A tryptophan stands out as the only aromatic residue in the site studied here, a mostly helical surface of the bacterial sulfurtransferase TusA. Facing it is a 79-residue minibinder. All structures and binding effects below are computed, and confirming them would take experiments.

Target sequence: MTTPIAEHQTLDTSDTLCPLPVIAAKQATDKLARGQVLKVIATDPGSKADIPSWARSAGHTLLKWEVQGKKFVFWVQKG

Starting binder: GDDDDEKEELIRQIELYKENDGNFEEALKLVEKWAKKKGNKELLVLLKIIKRRFKRNKSFSKELFELLEELVEDDDDDD

Predicted complex (target, then binder):
Amino acid sequence: MTTPIAEHQTLDTSDTLCPLPVIAAKQATDKLARGQVLKVIATDPGSKADIPSWARSAGHTLLKWEVQGKKFVFWVQKG
Amino acid sequence: GDDDDEKEELIRQIELYKENDGNFEEALKLVEKWAKKKGNKELLVLLKIIKRRFKRNKSFSKELFELLEELVEDDDDDD
Repeated sequence: MTTPIAEHQTLDTSDTLCPLPVIAAKQATDKLARGQVLKVIATDPGSKADIPSWARSAGHTLLKWEVQGKKFVFWVQKG
Repeated sequence: GDDDDEKEELIRQIELYKENDGNFEEALKLVEKWAKKKGNKELLVLLKIIKRRFKRNKSFSKELFELLEELVEDDDDDD
């Protein structure tokens, strides 16, 4: 059982490779207001390191991440 | 202001490297110096991720130059 997170936007970066998922996530959060949540979907394994590292550097909060089938899913709250 | 001039000069330098098959690492160093001067921790992490990709596959250099330009252009210098 997972706790639902209400995202404000979903960004699907499936089938793209480093550095495209993290660049797209950065561009998407630039358009969000503080406190809004971006759901990032990625298939590139490097995203497991890249998304958390970037979110930290940008002052965002990684609320949760998990594996859903072949995809990695991240919920990033804009700081 | 001085920041606007530096941003535009930096973009011009990146374009020159891209169009003349120049050294991507030199263009990356210019953007790194600029990001450090501004204290932009997010950009520094993004540049590190881009650098890692370039070291693995140099045949994508033109795409990486375009990503550098986008990151510099997207940097908000309005205060």

The tryptophan, W54, shares the target surface with nonpolar P19, L20, V22 and I23 and with charged K26, D30 and D50. The binder meets them with its third and fourth helices. Every mutation is in the binder, and each design is compared with the parent sequence, meaning the best one so far.

Will the target be bound less tightly after E42->S, R52->Y and L71->M?

Result: Yes, much less tightly, the prediction says. In the parent sequence, E42 forms a salt bridge with target K26 and a hydrogen bond with target W54, R52 pairs with target D50, and L71 rests on target I23 and K26. The mutant cannot be placed reliably. Removing both charges is a plausible cause, although the methionine may contribute.

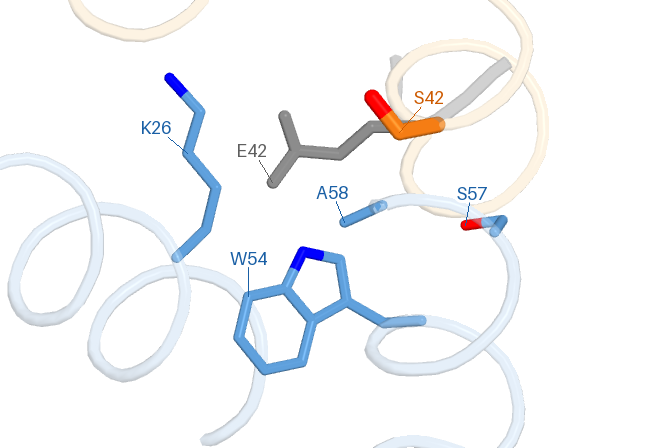
E42->S is shown with the old side chain gray, the new one orange, and target K26, W54, S57 and A58 blue. The close-ups each come from a single predicted structure, whose polar contacts are dashed; a bond that most other predictions lack is treated as absent in the text.

Are L46->F, R52->F and L67->W likely to be harmful to binding?

Result: Yes, they are predicted to be very harmful. Binder L46, on helix 3, normally nestles among target V22, I23, K26 and W54, while binder L67, on helix 4, covers target P19 and L20. No dependable complex emerges. The rings may be too bulky, and phenylalanine at 52 cannot form a salt bridge.

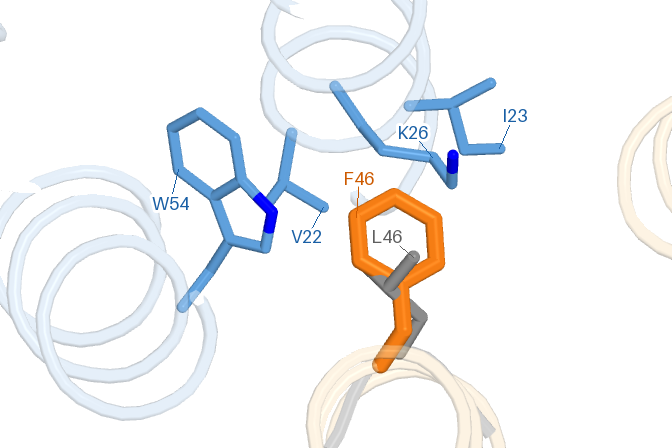
L46->F is shown with target V22, I23, K26 and W54.

Suppose K41->L, I49->Y, L64->W and D74->K were present. Would this become a poorer binder?

Result: Yes, a poorer one in the model. Binder Y49 gains hydrogen bonds to target S53 and the D50 backbone, but gives up isoleucine's contact with target P19. Binder K74 loses aspartate's hydrogen bond to target Q27, while positions 41 and 64 keep their partners. The new polar bonds may not repay the lost packing, which extends to binder V45 and R53.

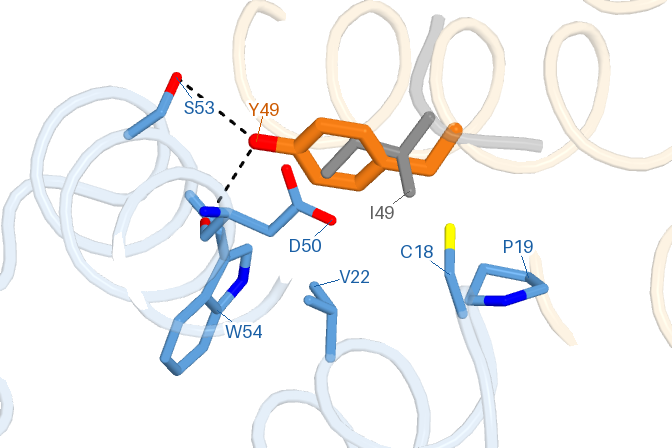
I49->Y is shown with target P19, V22, D50 and S53.

How does predicted affinity change with N40->D, K41->G, V45->F and I49->V?

Result: Predicted affinity holds about steady. Binder V45 lies against target S53 and S57, and phenylalanine extends that reach to D50 and W54. Valine at 49 still meets target P19, V22 and D50, and binder positions 40 and 41 make little or no contact. Broader packing brings no net gain in this combination, so the parent sequence stays.

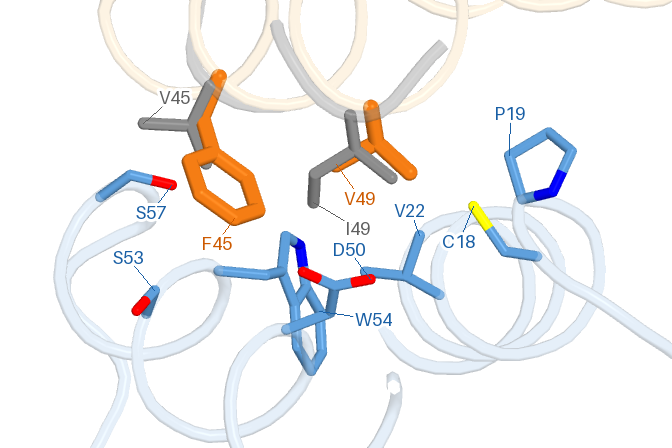
V45->F and I49->V are shown with target P19, V22, D50 and W54.

Could E42->Q, L46->V and E70->M cost the binder some of its grip?

Result: Yes, the predicted grip loosens. Glutamine at 42 keeps the hydrogen bond to target W54 but loses the salt bridge to K26. The shorter valine at 46 only grazes target V22, I23 and W54, and methionine at 70 gives up a hydrogen bond to target Q27. Any of these losses could matter.

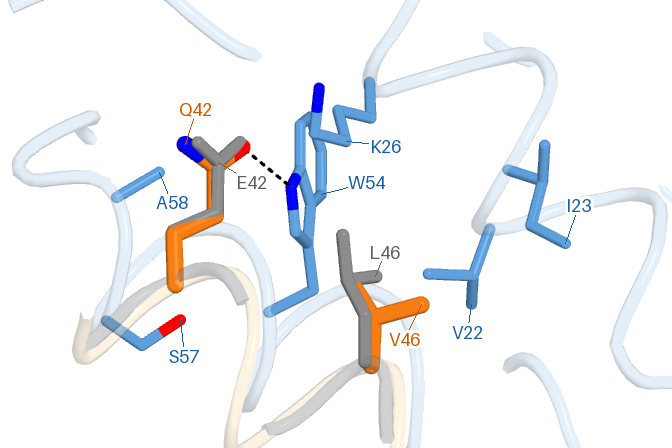
E42->Q and L46->V are shown with target V22, I23, K26 and W54.

Will the target be bound less tightly after L46->Q, E63->K, L64->N and E70->D?

Result: Yes, far less tightly by prediction, with no trustworthy binding arrangement. Polar amides replace binder L46, beside target W54, and binder L64, which leans on target P19. Burying an amide without hydrogen-bond partners is costly, which may explain the decline.

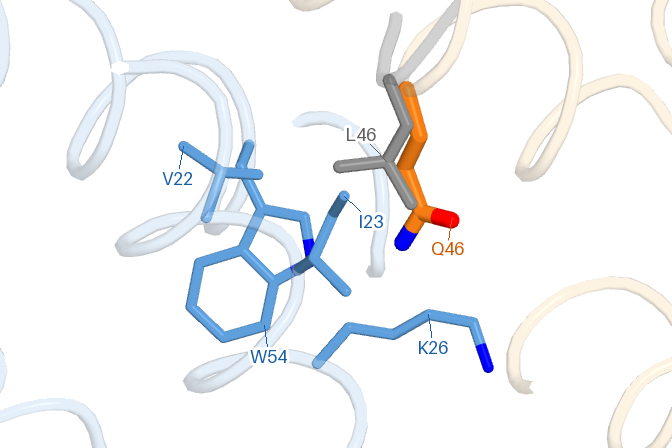
L46->Q is shown with target V22, I23, K26 and W54.

Are E42->N, V45->L, I50->P and R52->Y likely to be harmful to binding?

Result: Yes, severe harm is predicted, and the binder's placement becomes uncertain. Proline replaces an isoleucine that touches target P19 and, lacking a backbone amide hydrogen, may distort helix 3. The charged partners of target K26 and D50 also disappear, so proline cannot take sole blame.

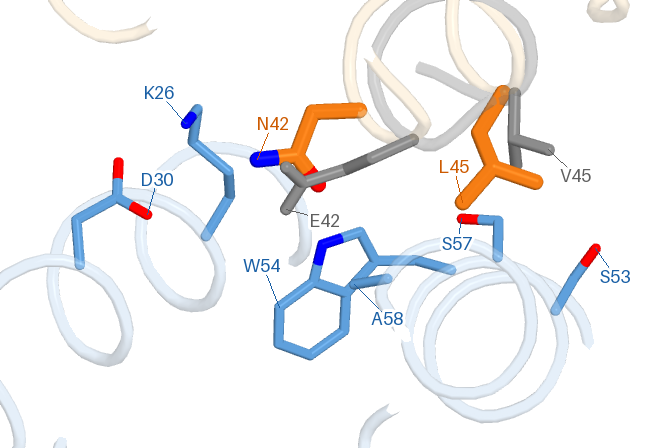
E42->N and V45->L are laid onto the parent sequence's pose, beside target K26, S53, W54 and S57.

Suppose I49->V, R53->S, E63->Q and E70->N were present. Would this become a poorer binder?

Result: No, it is predicted to be about as good as before. Serine at 53 preserves arginine's hydrogen bond to the backbone of target C18, and valine at 49 keeps isoleucine's partners. Binder positions 70 and 74 both lose their hydrogen bonds to target Q27, suggesting that these are dispensable. The mutations are not carried forward.

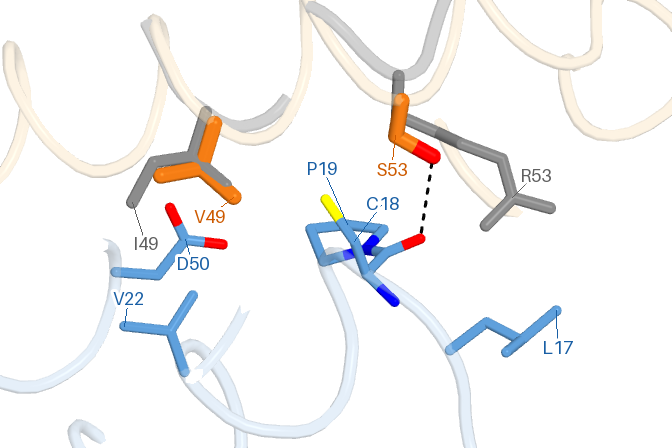
I49->V and R53->S are shown with target C18, P19, V22 and D50.

How does predicted affinity change with K36->R, K41->P, R53->T and E63->M?

Result: Predicted affinity stays roughly level, and the parent sequence is retained. Threonine at 53 touches target C18 and P19 without the backbone hydrogen bond, while methionine at 63 picks up target L20. Binder E42 also loses its salt bridge to target K26. Either these polar interactions matter little here or the other changes offset their loss.

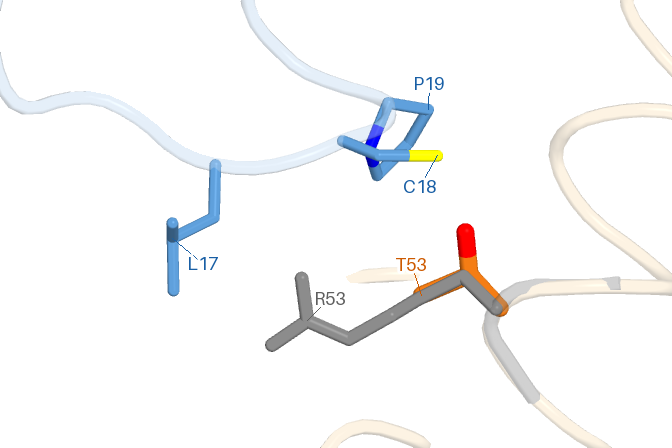
R53->T is shown with target L17, C18 and P19.

Could V45->H, L46->W, I50->F and D74->T cost the binder some of its grip?

Result: Yes, the computed grip loosens greatly. Binder positions 45, 46 and 50 normally fit compact side chains against the target, from S57 across to P19. Enlarging them together may crowd helix 3 off that surface, though there is no reliable structure to show it.

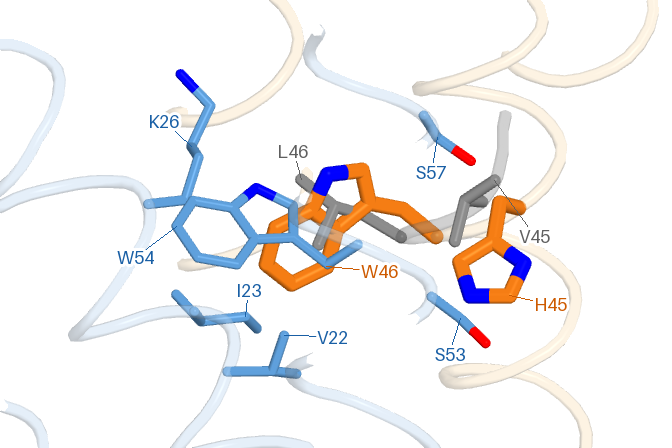
L46->W and V45->H are shown with target V22, I23, S53 and W54.

Will the target be bound less tightly after V45->I, I50->L, R52->Q and D74->A?

Result: Yes, much weaker binding is predicted. The conservative mutations at 45 and 50 keep their partners, but glutamine at 52 loses the salt bridge to target D50 and finds no lasting substitute. On helix 4, A74 gains target K26, but L71 loses it, L64 leaves target P19, and the hydrogen bonds to target Q27 vanish. Since those hydrogen bonds seemed dispensable earlier, the salt bridge and altered packing are likelier causes.

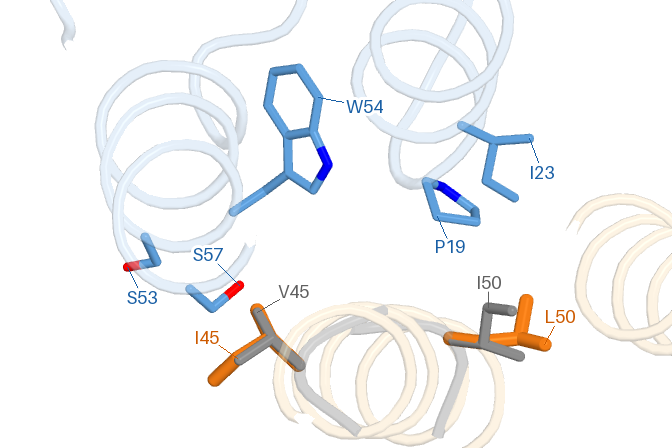
V45->I and I50->L are shown with target P19, I23, S53 and S57.

Are L46->W, R52->S and L71->Q likely to be harmful to binding?

Result: Yes, very harmful in the model, which settles on no convincing complex. Binder L46 and L71 both normally touch target I23 and K26, and here one becomes bulky and the other polar. That may spoil their shared patch, while serine at 52 leaves target D50 without its countercharge.

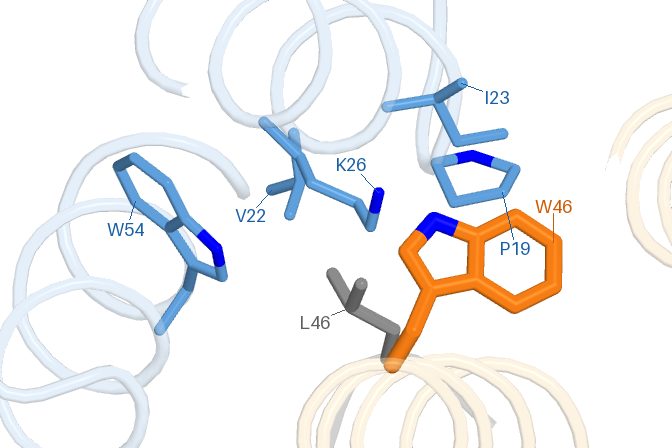
L46->W is shown with target P19, V22, I23, K26 and W54.

Suppose E42->D, L46->V, R52->K and L71->E were present. Would this become a poorer binder?

Result: Yes, a far poorer one is predicted, with no well-defined position on the target. The charges at 42 and 52 survive, but aspartate is shorter than glutamate and lysine lacks arginine's broad, forked tip. Valine may also underfill position 46, and glutamate at 71 puts a charge where leucine met target I23. These effects cannot be separated.

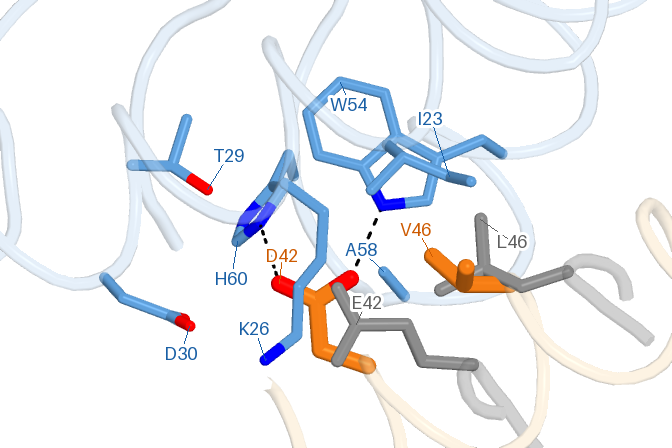
E42->D and L46->V are shown with target I23, K26, D30 and W54.

How does predicted affinity change with V45->F, I49->V, E70->I and D74->S?

Result: Predicted affinity rises, and this design becomes the parent sequence. Binder F45 spreads over target D50, S53, W54 and S57, valine at 49 touches target P19 and D50, and binder E42 gains a backbone-to-backbone hydrogen bond with target S57. Positions 70 and 74 trade their bonds to target Q27 for glancing contacts. The same pair at 45 and 49 was neutral alongside N40->D and K41->G, so the gain seems to depend on the accompanying mutations.

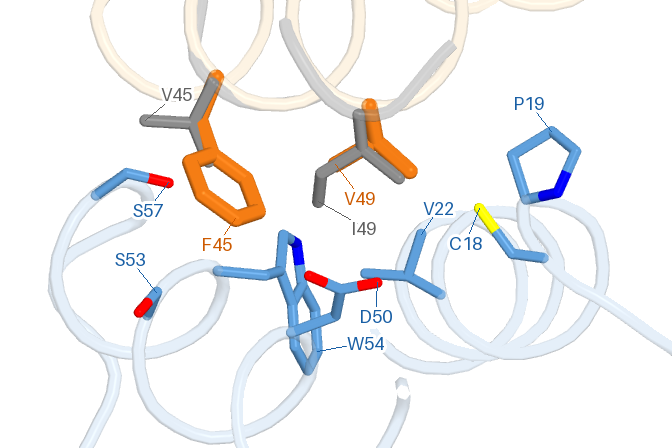
V45->F and I49->V are shown with target P19, D50, S53, W54 and S57.

Could G1->S, L30->I and R53->T cost the binder some of its grip?

Result: No, the predicted grip stays much as before. Binder positions 1 and 30 make no stable target contact, and threonine at 53 still rests on target P19. The new backbone bond to target S57 disappears without evident cost. The parent sequence is unchanged.

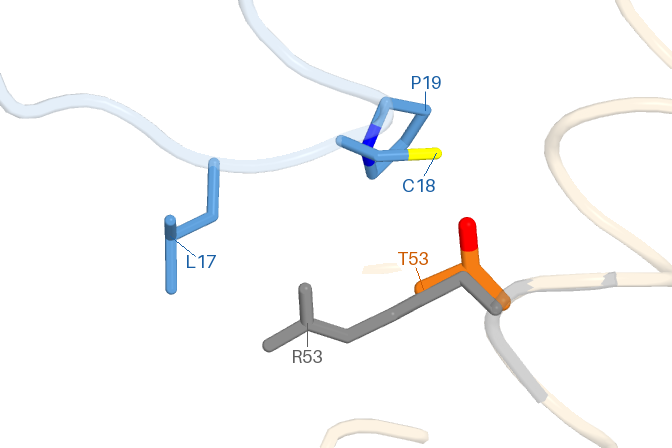
R53->T is shown with target L17, C18 and P19.

Will the target be bound less tightly after L30->I, R53->T and F60->K?

Result: No, about equally tightly by prediction, so the parent sequence stands. Threonine at 53 again keeps contact with target P19. Binder position 60 lies in a loop where neither phenylalanine nor lysine engages the target, which fits the neutral outcome.

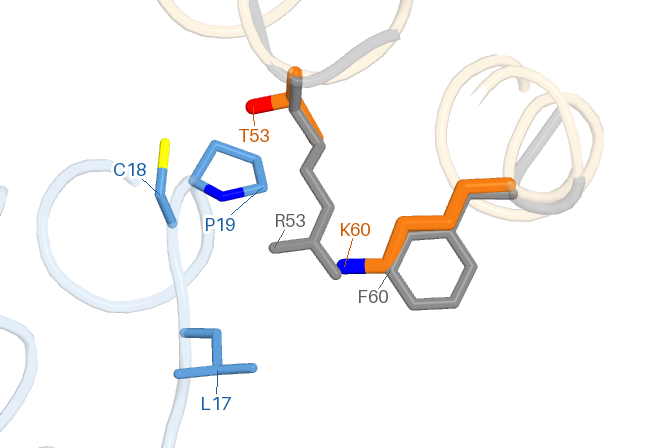
R53->T and F60->K are shown with target L17, C18 and P19.

Are E15->K, F60->K and D76->K likely to be harmful to binding?

Result: No, they are predicted to be beneficial, and all are kept. The contacts do not readily explain why: binder K15 and K60 have no lasting target partners, and K76, in the acidic tail, merely brushes target D30. A less negative binder may suit the target's acidic residues, but that is an inference. F60->K made no evident difference before, pointing to the charge reversals or the combination.

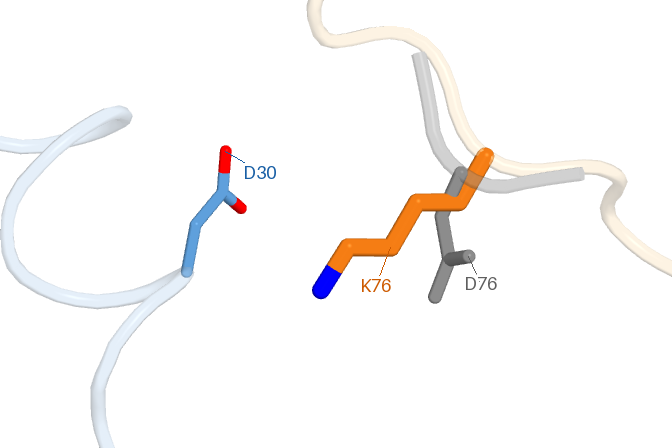
D76->K is shown with target D30.

Suppose K41->E, E42->Q, F45->M and R53->L were present. Would this become a poorer binder?

Result: Yes, a much poorer one in the model. Methionine at 45 and leucine at 53 keep their predecessors' partners, but glutamine at 42 loses the salt bridge to target K26. Although binder S74 gains a hydrogen bond to that lysine, binder I50, L67 and L71 lose target I23, L20 and K26, respectively. The bridge was lost harmlessly once before, so thinner packing or the missing ring may share responsibility.

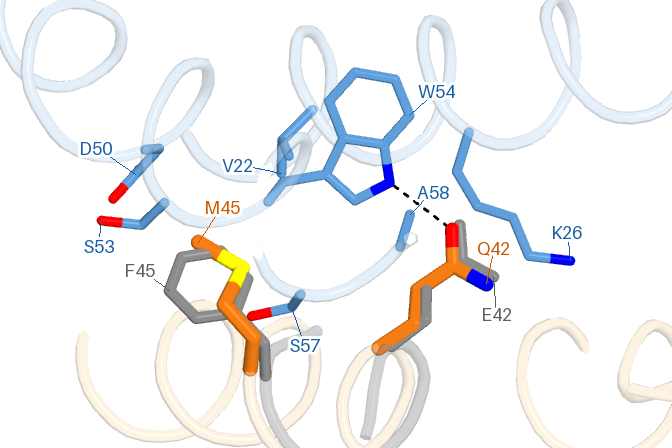
E42->Q and F45->M are shown with target K26, D50, W54 and S57.

The best design overall carries V45->F, I49->V, E70->I and D74->S, plus E15->K, F60->K and D76->K. It is predicted to bind far better than the starting binder, through a confidently modelled interface.

Final sequence: GDDDDEKEELIRQIKLYKENDGNFEEALKLVEKWAKKKGNKELLFLLKVIKRRFKRNKSKSKELFELLEILVESDKDDD

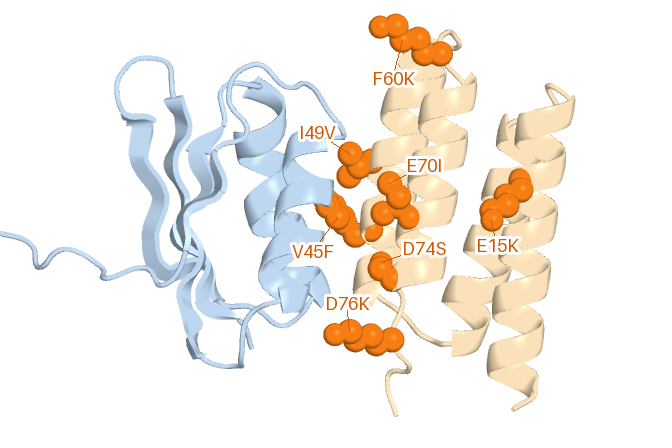
The final complex shows the target in pale blue, the binder in pale orange and the mutated side chains as orange spheres.

The predictions favor an interface carried by binder helix 3: leucine at 46 against target V22, K26 and W54, arginine at 52 paired with target D50, and glutamate at 42 reaching target K26 and W54. Every design that alters one of these fares worse, although none alters it alone. In suitable company, phenylalanine at 45 fits over target W54. Aliphatic side chains at 49 and 50 cover target P19, V22 and I23, supported by helix 4 leucines at 67 and 71.

Binder position 53 can accept serine or threonine, hydrogen bonds to target Q27 appear optional, and less negative charge outside the core may help. The predictions argue against bulky, shorter or polar residues at 46, proline at 50, polar replacements for L71, and giving up E42 or R52.